Biochemist: The target is the chemotaxis protein CheX from a Magnetococcales bacterium: MESLQLQLAGLIVESVQEIFSAYLFIDAVPGPVKISALGEVYIPPKTEVLAMVSYHGAFDGGMHLASPEYVACKLSGVFAGVELETLNAEACDAFGELANLIAGGVQTRLMEHHGLGEITLTPPTVSVNGQVNGIYREDLLSVQQYFKFAGGLMFAECFFIPPINESTPSN

The starting design is an 80-residue minibinder: SVKEEVDKLFKEVEDLKDELKTATKEEKKEIAKEGKEIDKKVLGYLKENKEVDPGFFSDPKIFLQMVEMDLDELEDLANQ

The two are predicted to dock like this:
């Protein structure tokens, strides 16, 4: 049995690939995974563009979608169907909606795959050039799944407060 | 800055991948060669500059793996 963080990485891969294919017509290739260690202080990513969606309910935490600015502009442009030269408000809205779709895909899989109860999402927020949209607990666990695709690279991160069984070795 | 240079090089490789999708078979060889040379420059840069923070990547192992994926993709696209 894989750790919960590795299982989440798999759910992230499935959600990202589904959303990129359906909405962007891009094949996202999963890259490496980075997992936080137990006892490590959680520090949110400081990337040029960072979208965040929070989870509440049966799963507490959130998702980040992180990328360089040129990638966020390209993905937002493809998603919105417009040519975007800079990361303006329209581009940020589009990037946030992509993050929301991806977070929703992971939410659905968490509820179906792990038998969790109801999970609610907050509307997405987007931070630019290292601004952080919230206060994060230091005791969160996290997993970052990297991706390569036409237009560049990004990662998606799930950060969370583990339920009782999340760090249990395989049964 | 080092971050800006690495980001620039990755963007150049992505632009070359886009060119590969519509290139002729003769053009594909030259474009893929150019992309591979850029990625090798990035790898050399990382290996020679141990204190380099490549920006988006906080872990040199992740950065290396992502560059290796680029090399594989360039080869695949060149053979289409």
């Amino acid at each position: 049995m894989e750790s919960l963080q590795l299982q989440l990485a798999g759910l992230i891969v499935e959600s990202v690939q589904e959303i990129f294919s359906a909405y962007l017509f891009i094949d996202a290739v999963p890259g490496p995974v980075k997992i936080s260690a137990l006892g490590e202080v959680y520090i949110p990513p400081k990337t040029e563009v960072l979208a965040m969606v929070s989870y509440h309910g049966a799963f507490d935490g959130g998702m980040h979608l992180a990328s360089p600015e040129y990638v966020a502009c390209k993905l937002s442009g493809v998603f919105a169907g417009v040519e975007l030269e800079t990361l303006n408000a329209e581009a940020c809205d589009a990037f946030g909606e992509l993050a929301n779709l991806i977070a929703g895909g992971v939410q659905t899989r968490l509820m179906e795959h792990h038998g969790l109860g109801e999970i609610t999402l907050t509307p997405p927020t987007v931070s630019v050039n290292g601004q952080v949209n919230g206060i994060y607990r230091e005791d969160l666990l996290s997993v970052q799944q990297y991706f390569k695709f036409a237009g560049g690279l990004m990662f998606a991160e799930c950060f969370f407060i583990p339920p009782i069984n999340e760090s249990t070795p395989s049964n | 800055s080092v971050k800006e240079e690495v980001d620039k090089l990755f963007k150049e490789v992505e632009d070359l991948k886009d060119e590969l999708k519509t290139a002729t078979k003769e053009e594909k060889k030259e474009i893929a060669k150019e992309g591979k040379e850029i990625d090798k420059k990035v790898l050399g840069y990382l290996k020679e500059n141990k204190e380099v923070d490549p920006g988006f990547f906080s872990d040199p192992k992740i950065f290396l793996q992502m560059v290796e994926m680029d090399l594989d993709e360039l080869e695949d696209l060149a053979n289409q």

How does it sit?

Structural biologist: Every structure and outcome here reflects a model's prediction, with no laboratory measurement behind it. The binder lies mostly against the target's strands. Its loop residue Phe56 nestles among target Thr47, Ala66, Ser67, Pro68, Tyr146, Leu153, Met154 and Phe155, with Phe57 alongside. Binder helix 3 covers target Pro32 and pairs Asp70 with target Lys148, while Phe10 in helix 1 touches target Leu153.

Biochemist: What do the substitutions F56L and D70N do?

Structural biologist: The mutant scores below the starting design, our baseline. Leucine removes the loop's ring at 56, and asparagine removes the charge facing target Lys148. No reliable pose emerges, and either could be responsible.

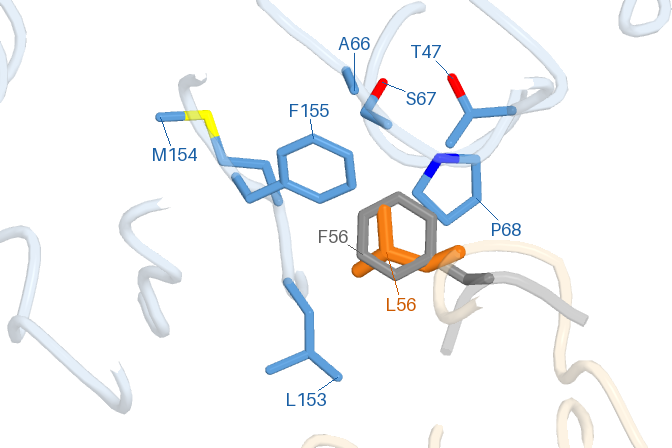
F56L near target Pro68, Leu153 and Phe155, with the old side chain gray, the new one orange and target residues blue. These views use one predicted model apiece and draw its polar contacts as dashes; the description keeps to bonds found in a majority of the models.

Biochemist: And F10T with D59P?

Structural biologist: A large predicted loss. Phe10 lay against target Leu153, and loop residue Asp59 only grazed target Lys34. Proline might constrain the loop, but the placement is too uncertain to tell.

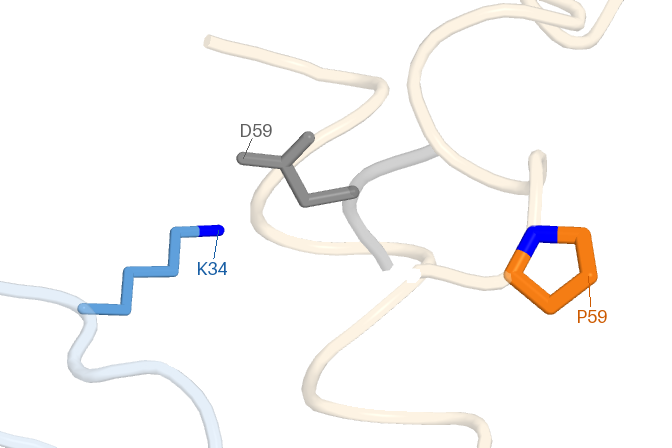
D59P near target Lys34, with the mutant laid onto the earlier design's pose.

Biochemist: What about D7G with F56S?

Structural biologist: The pair is predicted to weaken binding. Gly7 removes a like charge near target Glu48. Ser56 hydrogen-bonds to that glutamate but gives up the ring's contacts, and Phe57 now reaches target Pro68 and Phe155. Serine is probably too small and polar to replace the ring.

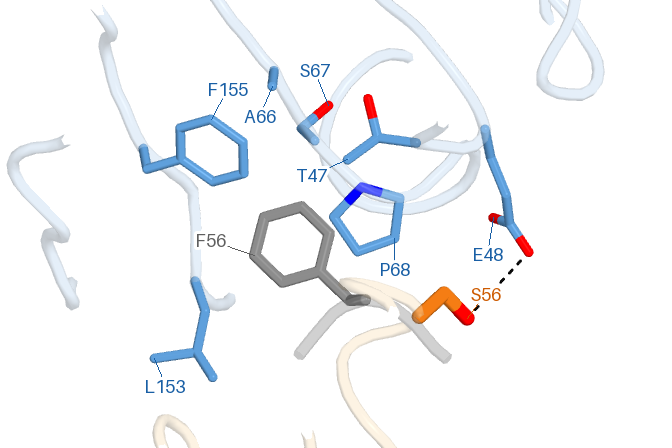
F56S near target Glu48, Pro68 and Phe155.

Biochemist: How do F10K and F56Y fare?

Structural biologist: They are predicted to improve binding, and become the baseline. Lys10 leaves target Leu153, which binder Val52 and Met66 now touch. Tyr56 keeps much of the ring's seat and hydrogen-bonds to the backbone of target Ala66 and Ser67. This mutant alone cannot apportion the credit.

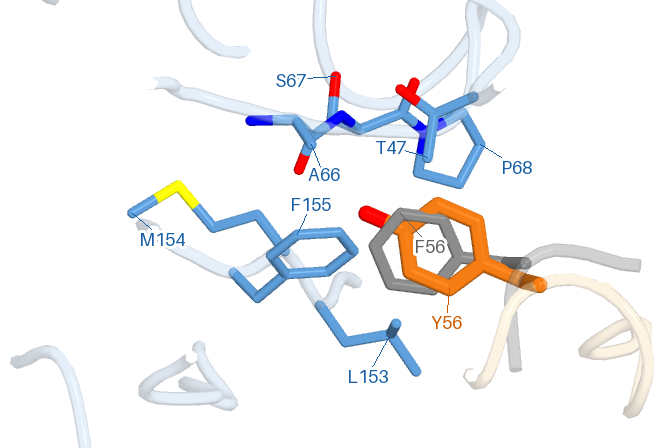
F56Y near target Ala66, Ser67 and Pro68.

Biochemist: What happens with S58I and I62V?

Structural biologist: They are predicted to impair binding. Loop residue 58 trades its hydrogen bond to target Lys34 for contact with target Tyr146, while the smaller Val62 in helix 3 keeps its partners. The pose shifts, and Tyr56 loses target Thr47 and Ser67, suggesting a disturbed loop.

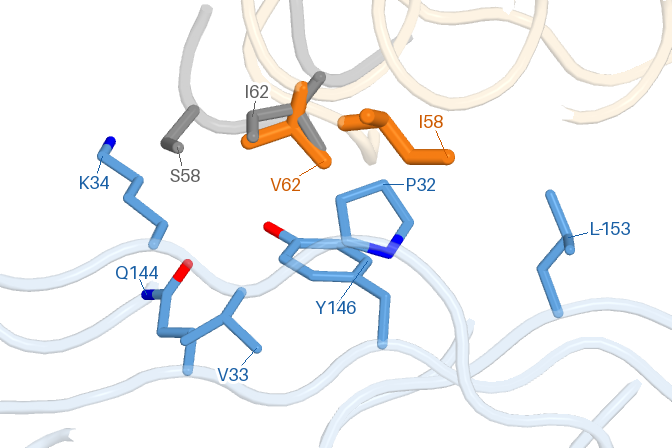
S58I and I62V near target Pro32, Lys34 and Tyr146.

Biochemist: And K50Y with M66N?

Structural biologist: They are predicted to be tolerated, leaving the baseline unchanged. Loop residue 50 moves from target Tyr70 to Gly151 and Gly152. Asn66 in helix 3 keeps target Pro32 but loses Leu153. Small effects may be cancelling.

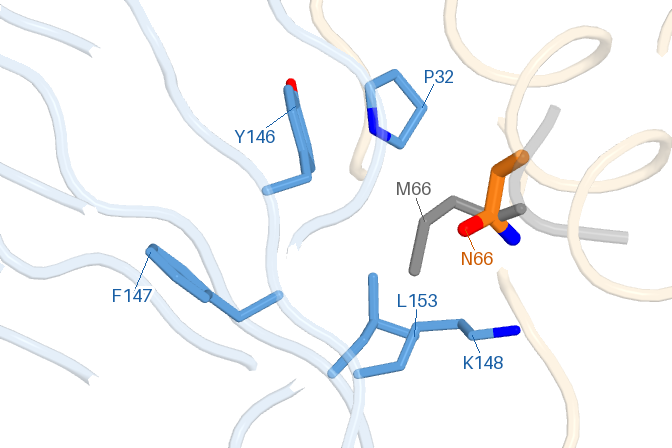
M66N near target Pro32 and Leu153.

Biochemist: What of K50S with D70F?

Structural biologist: That mutant scores far below the baseline and has no dependable pose. Serine shortens the side chain that reached target Tyr70, and phenylalanine cannot form a salt bridge with target Lys148. Either loss could matter.

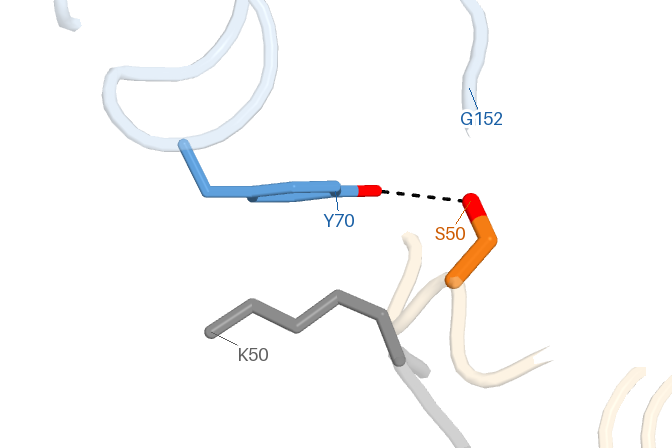
K50S near target Tyr70 and Gly152.

Biochemist: How about F57I and Q65Y?

Structural biologist: They are predicted to be very damaging. Ile57 only brushes target Tyr146 and Leu153, where the ring lay snugly, while residue 65 in helix 3 still meets target Pro32. That points tentatively to position 57.

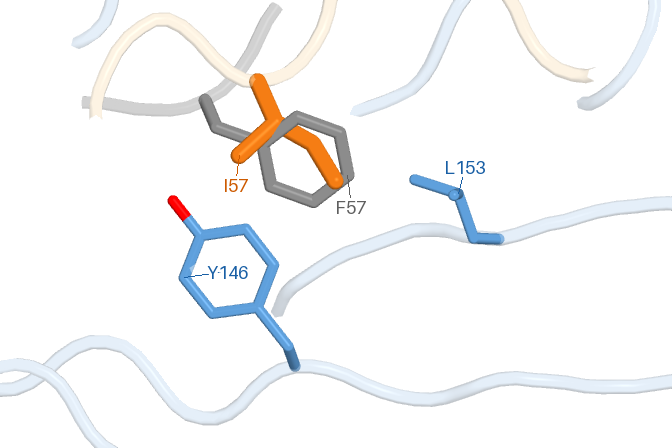
F57I near target Tyr146 and Leu153.

Biochemist: And F57V with I62A?

Structural biologist: Binding is predicted to weaken sharply, and the model cannot place the binder convincingly. Both substitutions shrink side chains that met target Tyr146, plausibly stripping its hydrophobic cover.

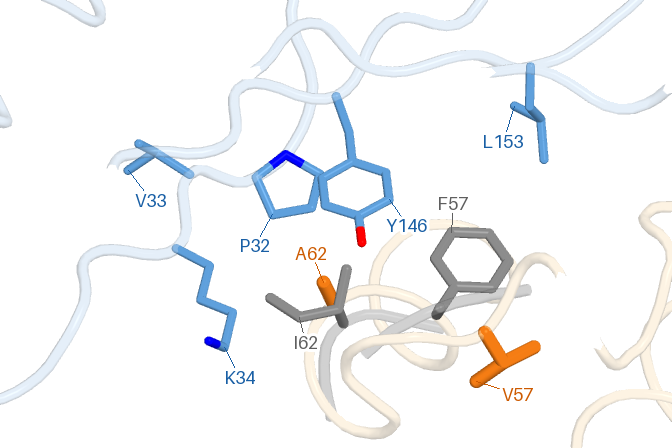
F57V and I62A near target Pro32, Tyr146 and Leu153.

Biochemist: What does M66Q do alone?

Structural biologist: It scores level with the baseline and is not kept. Like asparagine, glutamine retains target Pro32 and loses Leu153, so this position apparently accepts a polar side chain.

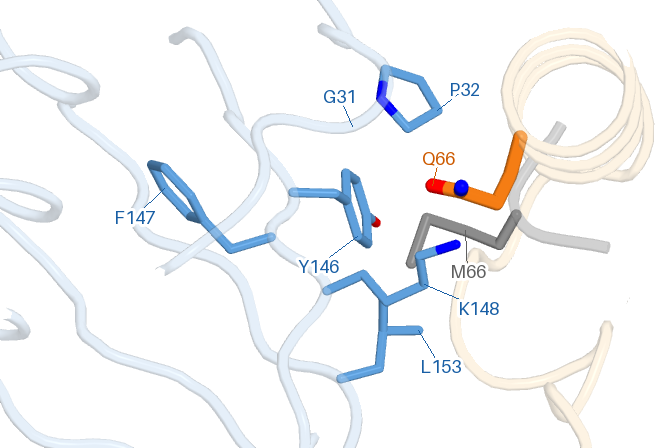
M66Q near target Pro32 and Leu153.

Biochemist: And Y56F?

Structural biologist: A large predicted gain, and the new baseline. Phe56 gives up the backbone hydrogen bonds but regains close contact with target Ala66, Tyr146 and Met154. The hydroxyl may have kept the ring from seating fully. Only F10K now differs from the start, so it earns credit for the earlier gain. Since Lys10 has no lasting target contact, the reason is unclear.

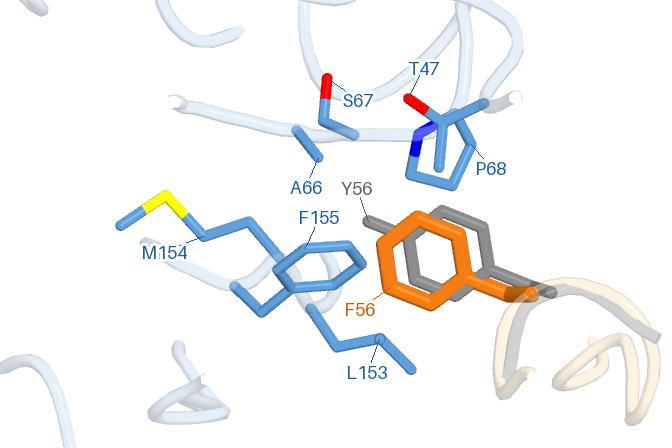
Y56F near target Ala66, Met154 and Phe155.

Biochemist: What about E48S with F56V?

Structural biologist: They are predicted to impair binding severely. The binder's own Glu48, in the loop, loses its salt bridge to target Lys148. Val56 retains only target Pro68, and the pose shifts. Valine probably underfills the site, though the effects are entangled.

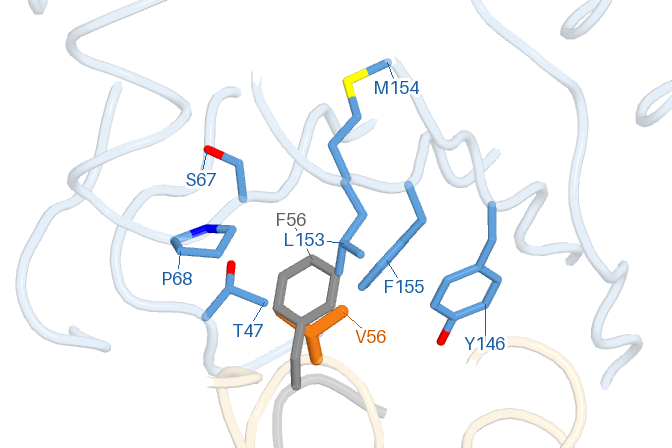
F56V near target Pro68, Leu153 and Phe155.

Biochemist: And F57R?

Structural biologist: On its own, it scores far below the baseline. Arg57 makes no stable contact where phenylalanine covered target Tyr146 and Leu153. A flexible, charged side chain seems ill suited to that hydrophobic patch.

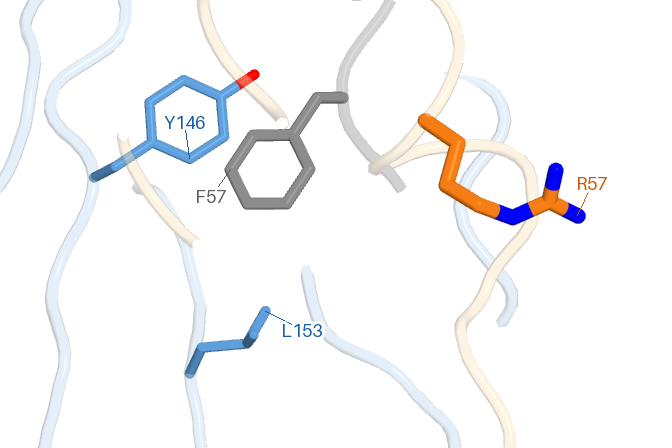
F57R near target Tyr146 and Leu153.

Biochemist: How do I31K and S58D fare?

Structural biologist: They bring a heavy predicted loss. Asp58 loses serine's hydrogen bond to target Lys34 and forms no salt bridge in return, despite the opposite charges. Residue 31 in helix 2 stays off the target, though lysine there might unsettle the binder's fold.

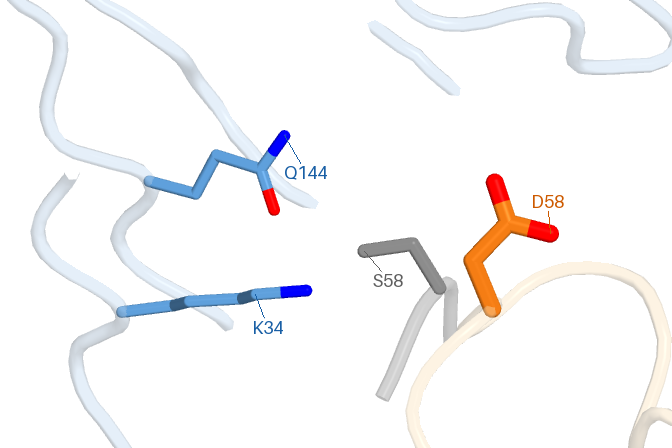
S58D near target Lys34 and Gln144.

Biochemist: What about K50F with M66Q?

Structural biologist: The combination is predicted to be advantageous and becomes the baseline. Phe50 keeps target Tyr70 and adds Lys148, Gly151 and Gly152, while Gln66 stays against target Pro32. A flat ring may suit the exposed glycine backbone. M66Q was neutral on an earlier baseline, which hints at Phe50, but K50F is never isolated, and tyrosine there brought no gain alongside M66N.

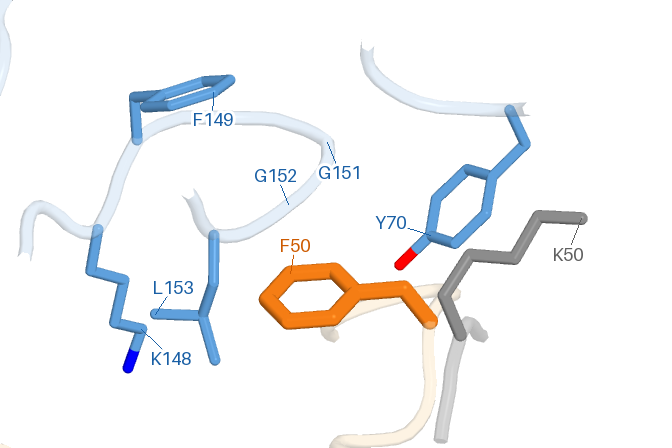
K50F near target Tyr70, Lys148, Gly151 and Gly152.

Biochemist: And I62W?

Structural biologist: It is predicted to be highly damaging, and no trustworthy pose remains. Ile62 fitted among target Pro32, Lys34 and Tyr146, where tryptophan is probably too bulky.

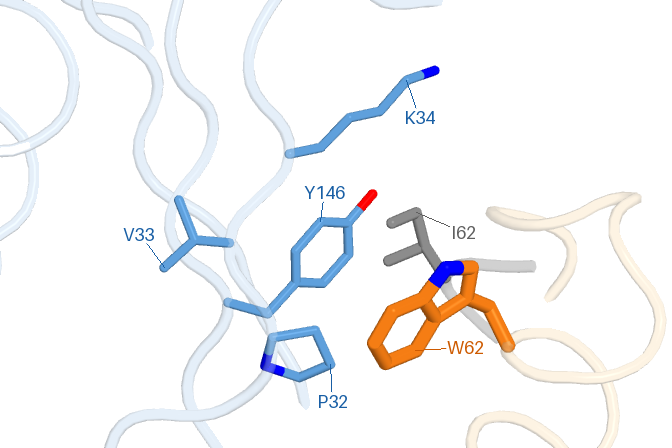
I62W near target Pro32, Lys34 and Tyr146.

Biochemist: Which design comes out best?

Structural biologist: The one carrying F10K, K50F and M66Q. It scores far above the start, with a confidently predicted interface: SVKEEVDKLKKEVEDLKDELKTATKEEKKEIAKEGKEIDKKVLGYLKENFEVDPGFFSDPKIFLQQVEMDLDELEDLANQ

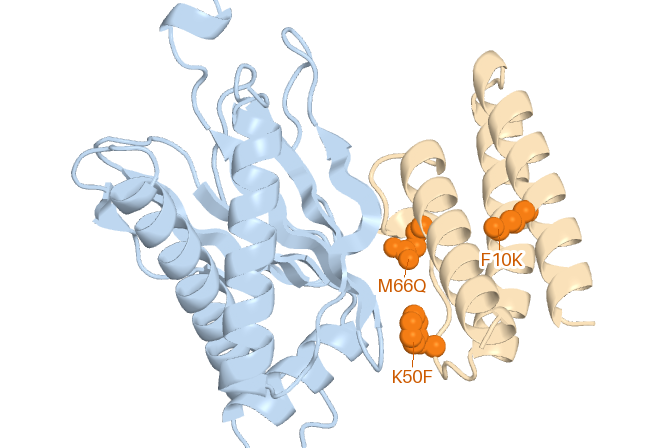
The final complex, with the target pale blue, the binder pale orange and side chains that differ from the start as orange spheres.

Biochemist: So what does this target want from a binder?

Structural biologist: The predictions favor a loop rich in phenylalanine. Binder Phe56 fills the site around target Pro68, Leu153 and Phe155, and Phe57 covers target Tyr146 and Leu153. With less certainty, Phe50 adds a ring beside target Gly151 and Gly152, and a small, neutral Ser58 hydrogen-bonds to target Gln144 and Tyr146.

In helix 3, they favor a medium-sized hydrophobic residue such as Ile62 against target Pro32, and accept an amide at 66. Asp70 and Glu73 pair with target Lys148, although their value is never isolated. In helix 1, lysine is preferred to phenylalanine at 10.

They argue against tyrosine at 56, arginine at 57 and tryptophan at 62. On the evidence of paired substitutions, they also discourage shrinking either ring at 56 and 57, replacing Ser58 or removing the charge at 70.